Interviewer: The target is a Peptidase C39 domain-containing protein from Dysgonomonas, with this sequence: MKASHFYIVNLVSSFLSARNIVHNRNVLKVQYEFEPKKSSIVTIANLLKDYDLQSRTYLADFDTLQKERKNAFLHLRISDGRFVMLKNISTDGNVTFFDPVINKNIQISKPAFLKLWSNVVIYSNESVVKSSNKKCEKVRS

The starting design is a minibinder of 63 residues: MLRAVPIFDPSNPDRVLYLIARDDDGRIYLIDAKTGEAVEIDAKTDDLEKVAEEVAERLNREQ

Predicted starting complex, target first:
């Protein structure tokens, strides 16, 4: 139980890093530990709010996903089910995603992806409302 | 990046138990989908679908 939902911190941290948003993994971990449903859409959305990101969840088909593939999390039926970060969909339909449990970018074929994907997608984009997270920076190198 | 083929649970075909994956150097791994632990395997072919079929058959025999 505990190990299956620990990955959400890694997932969100990797998403923030990919967008060059300064964050502290220990702060994320503390925030995560206050969440009542550890591996859920709500947990992802709540963690991202502090970084001026608003999340919207849809049931989608593959054509929709292929047209709007940035800033997305997917729910896949890997193991007992988990969320991953979409990286790319090629013109041939090969899907690349970051798996926070394997900690690698994984590429699979379209037929394999269609068997794995629950059709749930979460898009997380910058809010139009200003937030304090704009001032968060890593130590300058 | 890993190119991968999922291996499904024979008793629950909606559930992936393992991935057979190949890295950029051509090394082939069996990956536990639950833990993410990877073990390099010696495969006679670079056709990941065929490697996955053989592994799935061995898992069925071990039941």
């Amino acid at each position: 139980m505990k190990a299956s939902h620990f990955y959400i911190v890694n997932l969100v941290s990797s998403f923030l890093s990919a967008r060059n948003i300064v964050h502290n993994r220990n702060v994320l971990k503390v925030q995560y530990e206050f969440e009542p449903k550890k591996s859920s859409i709500v947990t992802i959305a709540n963690l991202l709010k502090d970084y001026d990101l608003q999340s919207r969840t849809y049931l989608a088909d593959f054509d929709t996903l292929q047209k709007e593939r940035k800033n997305a999390f997917l729910h896949l039926r890997i193991s007992d089910g988990r969320f991953v970060m979409l990286k790319n969909i090629s013109t041939d339909g090969n899907v690349t995603f970051f798996d926070p449990v394997i900690n690698k970018n994984i590429q699979i074929s379209k037929p394999a992806f269609l068997k794995l994907w629950s059709n749930v997608v979460i898009y997380s984009n910058e809010s139009v409302v200003k937030s304090s997270n704009k001032k968060c920076e890593k130590v300058r190198s | 990046m890993l190119r991968a083929v999922p291996i499904f649970d024979p008793s629950n075909p909606d559930r992936v138990l393992y991935l057979i994956a190949r890295d950029d150097d051509g090394r082939i791994y069996l990956i536990d989908a639950k833990t993410g632990e990877a073990v390099e395997i010696d495969a006679k072919t670079d056709d990941l679908e065929k490697v996955a079929e053989e592994v799935a058959e061995r898992l069925n025999r071990e039941q």

How does it sit on the target?

Designer: All the structures and outcomes here are computed, not measured. The binder's first strand pairs with a target strand, Leu2 and Ala4 making backbone hydrogen bonds along the target's Asn105 and Gln107. Farther on, Pro6 and Phe8 rest against a target helix. The binder loop carrying Arg15 and Val16 meets target Ser79, while the binder's Ile31 touches target Ile102 and the backbone of Ala33 bonds to target Arg82.

Interviewer: Does the binder change Ala4Ser help or hurt binding?

Designer: It hurts predicted binding. Serine keeps the backbone hydrogen bond to target Gln107, and its hydroxyl finds no steady partner. Taking a polar group out of water for no return may be the cost, though the contacts don't settle it.

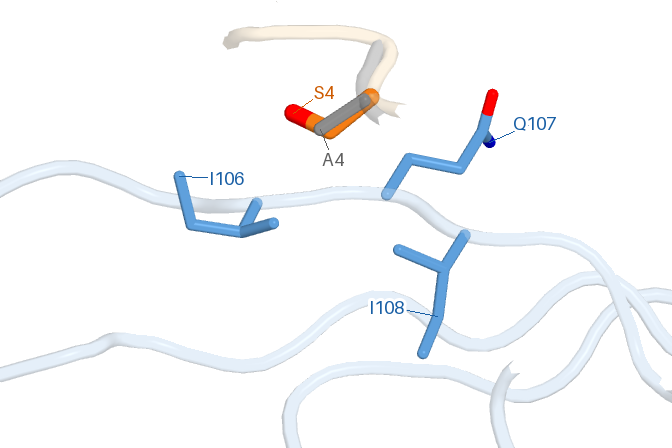
Ala4Ser beside target Ile106, Gln107 and Ile108, with the old side chain gray, the new one orange and target residues blue. Here and below, any dashes link polar atoms that lie close in one sampled model; the text follows the consensus of the predictions, so the two can differ.

Interviewer: Tell me what Lys34Asn does to affinity for the target.

Designer: It raises predicted affinity, and this design becomes the current lead. The loop lysine only grazes target Ser79, Arg82 and Val101. Asparagine hydrogen-bonds to Ser79 and, through its backbone, to Arg82, so a short, neutral side chain may settle more easily here. Elsewhere, binder Val16 gains contact with target Ile78, and binder Arg15 stops leaning on Ser79.

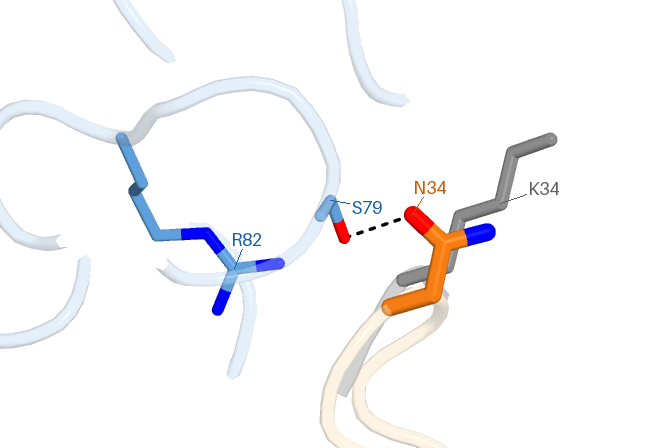
Lys34Asn with target Ser79 and Arg82.

Interviewer: Where does Leu2Trp land relative to the current lead?

Designer: Far below it in the predictions. Leucine lies against target Lys104 and Ile106. Tryptophan preserves the strand pairing but loses Ile106, and binder Met1 trades target Asn105 for Thr96. The broad, rigid ring seems to fit this surface less well than leucine does.

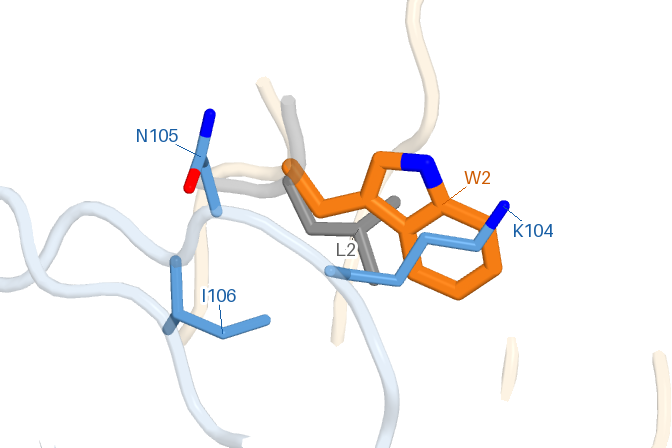
Leu2Trp with target Lys104, Asn105 and Ile106.

Interviewer: Does Val16Ala strengthen or weaken the complex?

Designer: It strengthens the modelled complex and joins Asn34 in the current lead. Valine's contacts with target Ile78 and Leu116 give way to backbone hydrogen bonds with target Arg77 and Ser79. Next door, binder Arg15 now rests on Ser79, bonds to its backbone and forms a salt bridge with target Asp80, although Asn34 loses its bond to target Arg82. My inference is that alanine lets the two loops seat more closely.

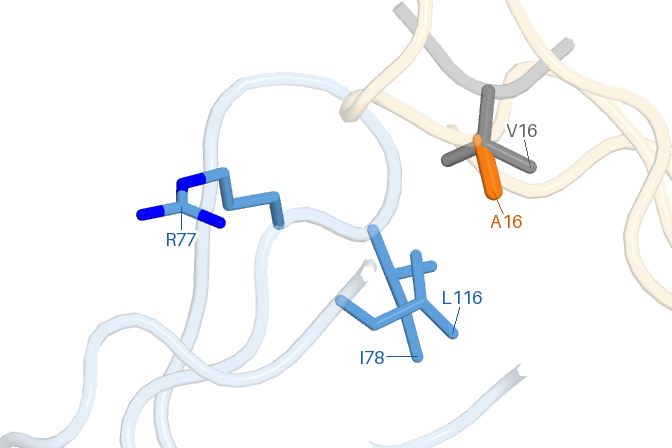
Val16Ala with target Arg77, Ile78 and Leu116.

Interviewer: Is binding enhanced or diminished with Ala16Gln?

Designer: It is predicted to be greatly diminished. Glutamine holds no lasting contact with the target, so alanine's backbone bonds are gone. The binder shifts, its Arg15 leaving target Ser79 and its Pro6 leaving target Leu116. The longer side chain probably cannot be accommodated where the loops meet.

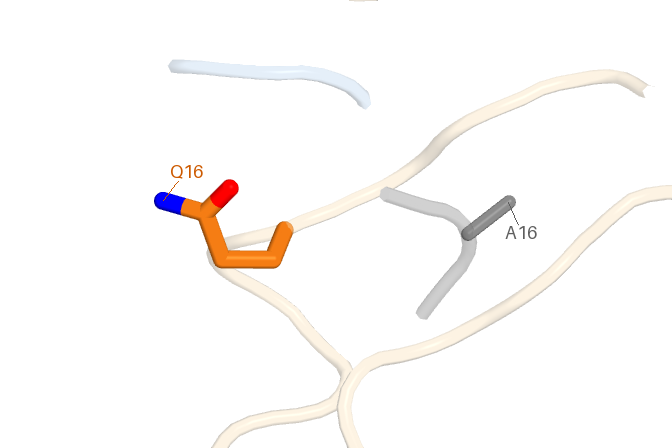
Ala16Gln, with the old binder laid onto the new pose and no target residue near enough to draw.

Interviewer: I only have budget for designs that improve binding. Does Ala4His qualify?

Designer: It doesn't; predicted binding drops sharply. Histidine keeps the pairing with target Gln107, adds a bond to that residue's backbone and touches target Ile106. But the tip of the binder strand loosens: Met1 loses target Asn105, and Leu2 loses both target Lys104 and its backbone bond to Asn105. The local gains appear to come at the neighbours' expense.

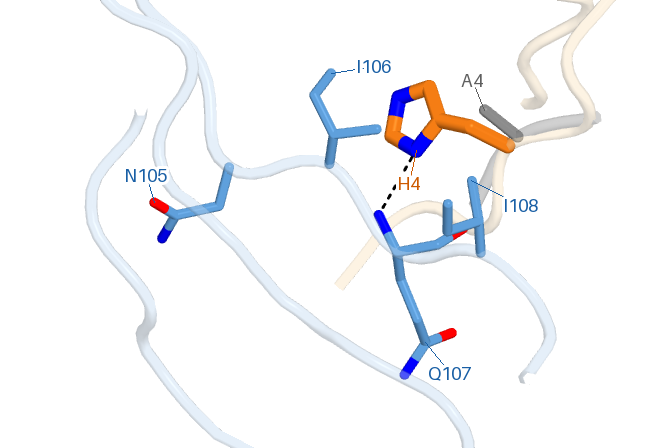
Ala4His with target Asn105, Ile106, Gln107 and Ile108.

Interviewer: Does Ala4Val help or hurt?

Designer: It hurts computed binding. Valine retains the backbone bond to target Gln107 and adds hydrophobic contact with target Ile106 and Ile108. That would ordinarily look favorable, so the contacts leave this result unexplained.

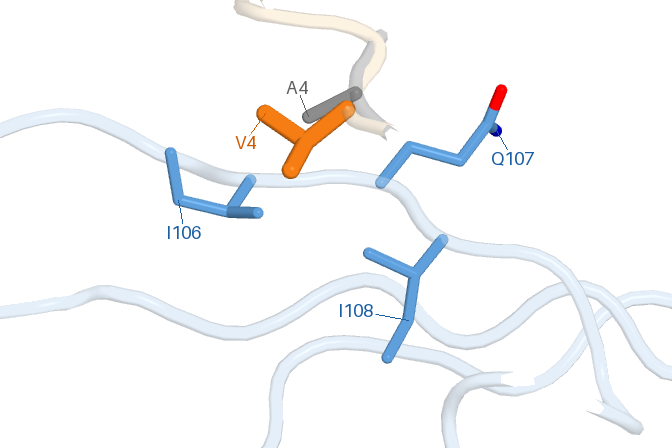
Ala4Val with target Ile106, Gln107 and Ile108.

Interviewer: Tell me what Leu2Phe + Ala33Glu does to affinity.

Designer: It lowers expected affinity a great deal, and the binder cannot be placed reliably. In the current lead, Leu2 fits against target Lys104 and Ile106, while Ala33 touches target Ser79 and bonds to target Arg82. A ring could disturb the first site, or a larger, charged side chain the second, but their effects can't be separated.

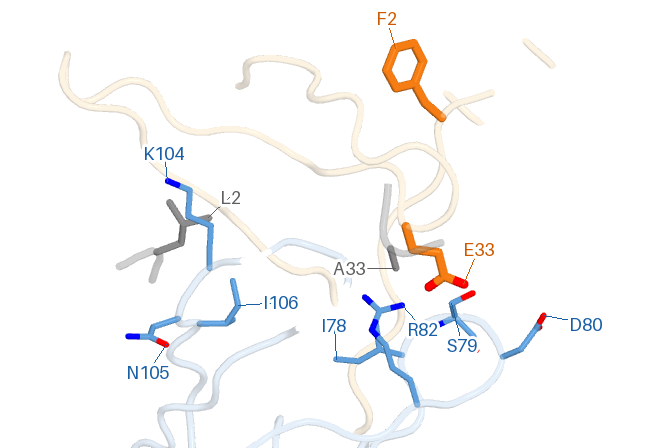
Leu2Phe + Ala33Glu laid onto the earlier pose, with target residues including Ser79, Asp80, Arg82, Lys104 and Ile106.

Interviewer: Where does Asn34Glu land against the current lead?

Designer: About level in the predictions, so the lead keeps Asn34. Glutamate gives up the hydrogen bond to target Ser79 and only brushes that residue and target Arg82 and Val101. That bond apparently contributes little in this background.

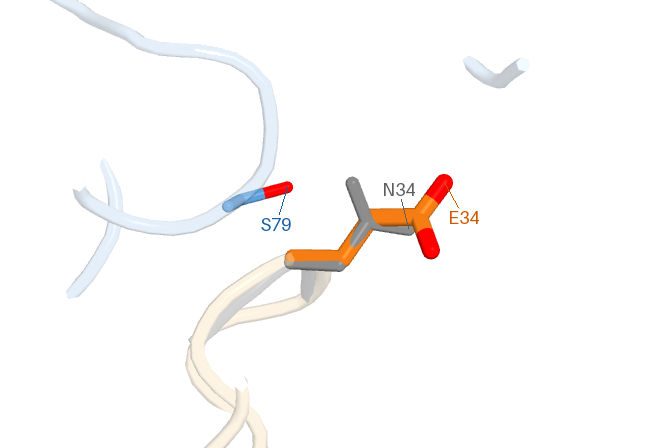
Asn34Glu beside target Ser79.

Interviewer: Does Arg3Glu + Asn34Lys strengthen or weaken the complex?

Designer: It strengthens the predicted complex, so the current lead now carries Glu3, Ala16 and the original Lys34. On the first strand, arginine and glutamate alike hardly reach target Gln107, and in the loop lysine gives up the bond to target Ser79. These contacts don't account for the gain. Glutamate might suit the target's positive charges at a distance, but neither change is tested alone in this background.

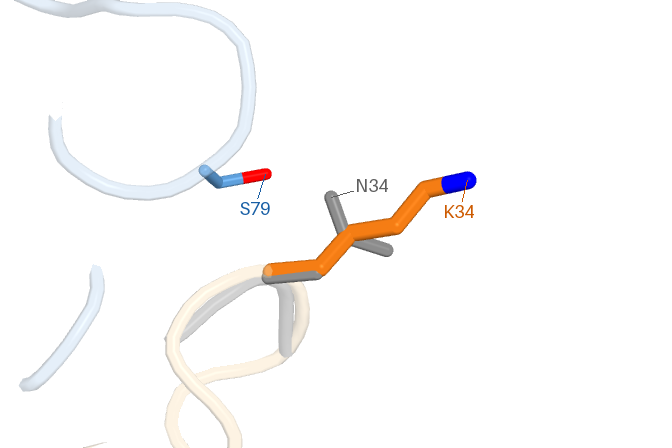
Asn34Lys beside target Ser79.

Interviewer: Is binding enhanced or diminished with Ala16Ile + Asp46Gly?

Designer: Heavily diminished, by prediction. The binder adopts another pose, with Ile16 against target His75 and Val120 and its backbone bonds to target Arg77 and Ser79 gone. Binder position 46, in a loop, has no stable target contact before or after. The isoleucine is a natural suspect, but glycine could also matter by making its loop more flexible.

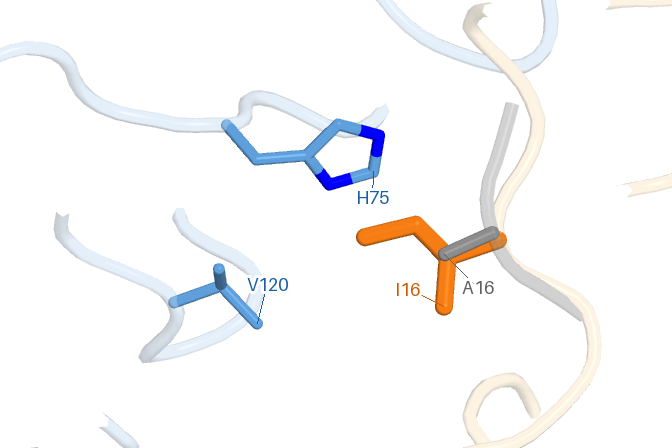
Ala16Ile with target His75 and Val120, the old binder laid onto the new pose.

Interviewer: Does Ala4Val + Ala33Ile earn a place in my budget?

Designer: It doesn't; computed binding falls a long way. The binder docks differently, with Val4 pairing with target Thr57 and touching target Tyr58 and Leu59. The backbone at binder position 33 bonds to target Arg77 in place of Arg82. Valine alone is unfavorable in an earlier lead, but that doesn't tell us how the two changes share this larger loss.

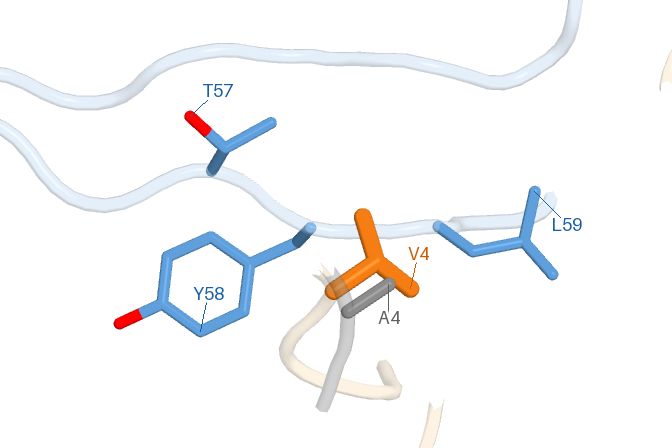
Ala4Val with target Thr57, Tyr58 and Leu59, the old binder laid onto the new pose.

Interviewer: Does Ala16Thr help or hurt binding?

Designer: It hurts predicted binding badly, and no dependable pose emerges. Threonine adds a hydroxyl and a branch right beside the backbone that bonds to target Arg77 and Ser79 in the current lead. Either feature might interfere, but there are no trustworthy new contacts to check.

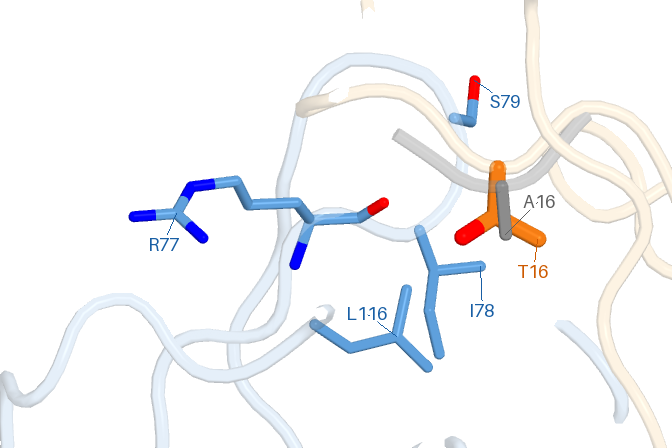
Ala16Thr laid onto the earlier pose, with target Arg77, Ile78, Ser79 and Leu116.

Interviewer: Tell me what Ala16Val does to affinity.

Designer: It lowers modelled affinity steeply. Here valine keeps the backbone bonds to target Arg77 and Ser79 and adds contact with target Leu116, while binder Arg15 loses its hydrogen bond to the Ser79 backbone. The loop may sit less well, though that is a small visible difference for so large a drop.

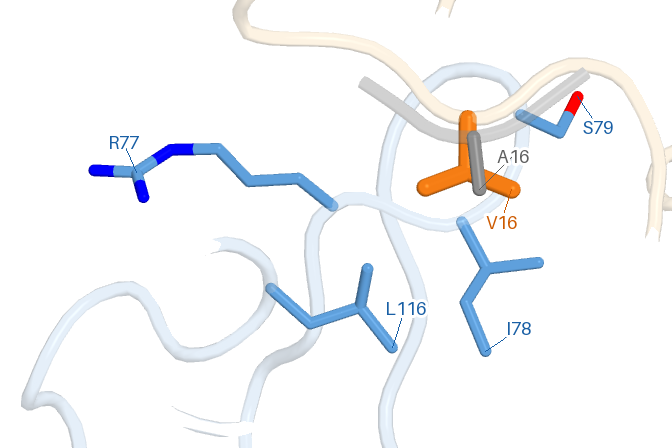
Ala16Val with target Arg77, Ile78, Ser79 and Leu116.

Interviewer: Where does Leu2His + Ala33Pro land?

Designer: Far below the current lead in predicted binding, with the placement left uncertain. Histidine puts a polar ring where leucine meets target Lys104 and Ile106. Proline constrains the binder loop whose backbone bonds to target Arg82. Either or both could be responsible.

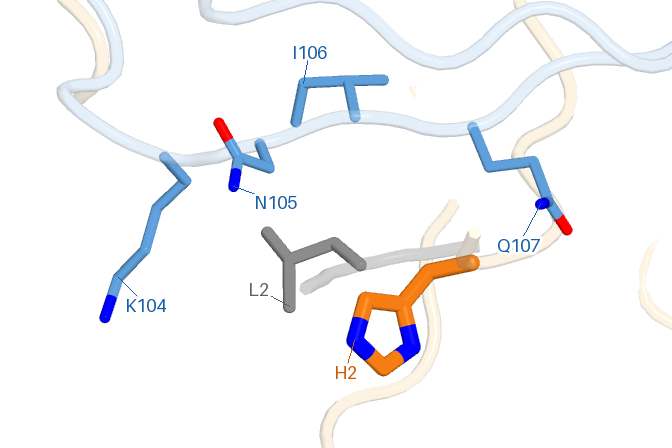
Leu2His laid onto the earlier pose, with target Lys104, Asn105, Ile106 and Gln107.

Interviewer: Does Phe8Leu strengthen or weaken the complex?

Designer: Neither, as far as the predictions show, and the current lead keeps Phe8. The ring lies on Lys115 and Leu116 of the target helix, which leucine only skims. Binder Ala16 picks up contact with Leu116, which may compensate. A smaller hydrophobic side chain seems tolerable here.

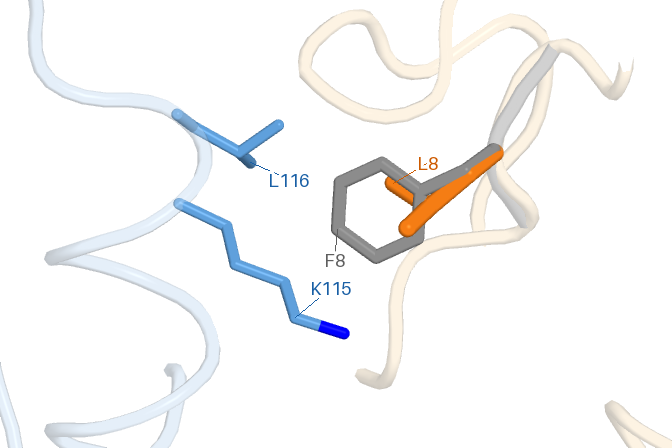
Phe8Leu with target Lys115 and Leu116.

Interviewer: Is binding enhanced or diminished with Phe8Lys?

Designer: It is expected to be much diminished. The ring's contacts with the helix disappear, and a positive charge now sits close to target Lys115. Binder Asp14 also loses touch with target Arg77. Since leucine gets by with little contact, charge repulsion and the loss of hydrophobic character are the likely causes.

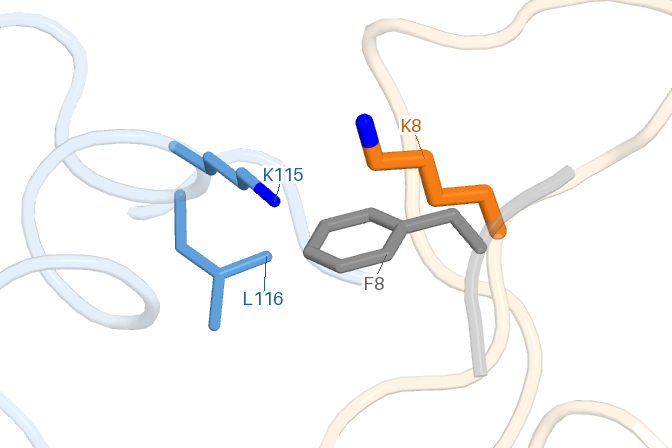
Phe8Lys with target Lys115 and Leu116.

Interviewer: On the same budget, does Phe8Tyr + Leu19Phe qualify?

Designer: It doesn't; predicted binding is far poorer, and no pose is convincing. Tyrosine adds a hydroxyl to the ring that faces the target helix. Phenylalanine adds bulk on the binder's second strand, where Leu19 scarcely reaches target Ile102. The trouble could lie at the interface or in the binder's own fold, and I can't assign it to one change.

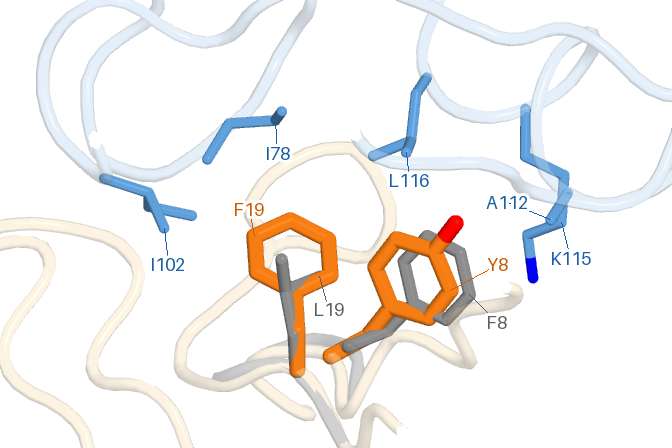
Phe8Tyr + Leu19Phe laid onto the earlier pose, with target Ile78, Ile102, Ala112, Lys115 and Leu116.

Interviewer: Does Ala16Ser help or hurt binding?

Designer: It hurts computed binding severely, leaving no reliable pose in which to look for the bonds to target Arg77 and Ser79. Serine is only a little larger than alanine, so bulk is unlikely to be the whole story. With target Ile78 and Leu116 nearby, I infer that this position needs to be both small and nonpolar.

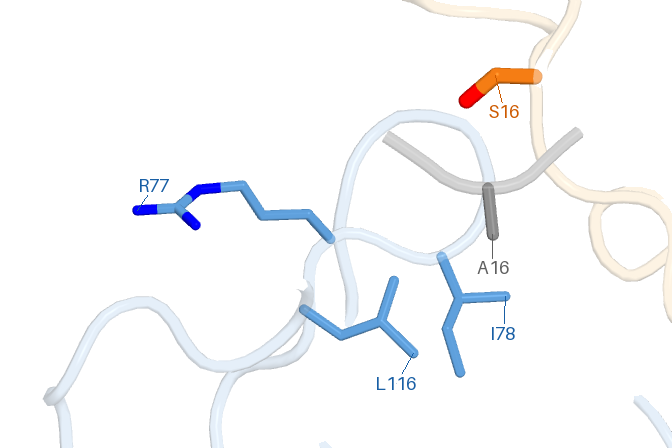
Ala16Ser laid onto the earlier pose, with target Arg77, Ile78 and Leu116.

Interviewer: Which design comes out best overall?

Designer: The one carrying Arg3Glu + Val16Ala relative to the start, with position 34 back at lysine. Its predicted binding is far better than the starting design's, and its interface is modelled with confidence.

Its sequence is: MLEAVPIFDPSNPDRALYLIARDDDGRIYLIDAKTGEAVEIDAKTDDLEKVAEEVAERLNREQ

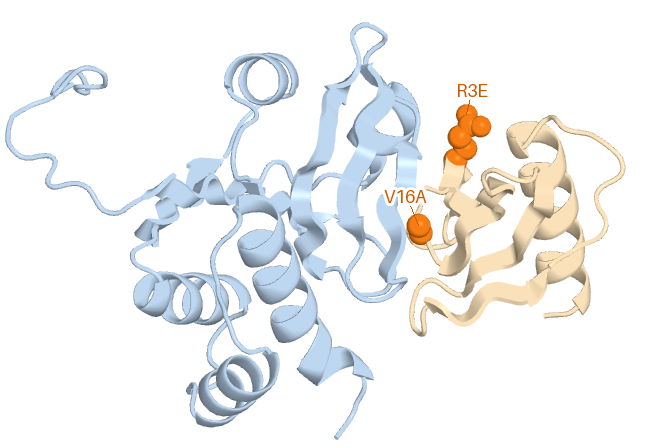
The whole final complex, with the target pale blue, the binder pale orange and the changed side chains, Glu3 and Ala16, as orange spheres.

Interviewer: So what does this target want from a binder?

Designer: The predictions favor backbone pairing in two places, with side chains that leave it undisturbed. One is along target Asn105 and Gln107, where the binder does best with leucine at position 2 and alanine at position 4. Avoid tryptophan at the former, and serine, valine or histidine at the latter, even when they add contacts.

The other is the target loop at Arg77 and Ser79. There the predictions favor alanine at binder position 16 over every larger or more polar replacement tried, with Arg15 beside it reaching target Ser79 and Asp80.

Against the target helix, they favor a hydrophobic side chain at binder position 8, phenylalanine or leucine, and disfavor a positive charge near target Lys115. The binder's Pro6, Ile31 and Ala33 add supporting contacts, though none is changed on its own. Binder positions 3 and 34 lie at the fringe and accept charged residues, so the predictions leave more freedom there than where the backbones meet.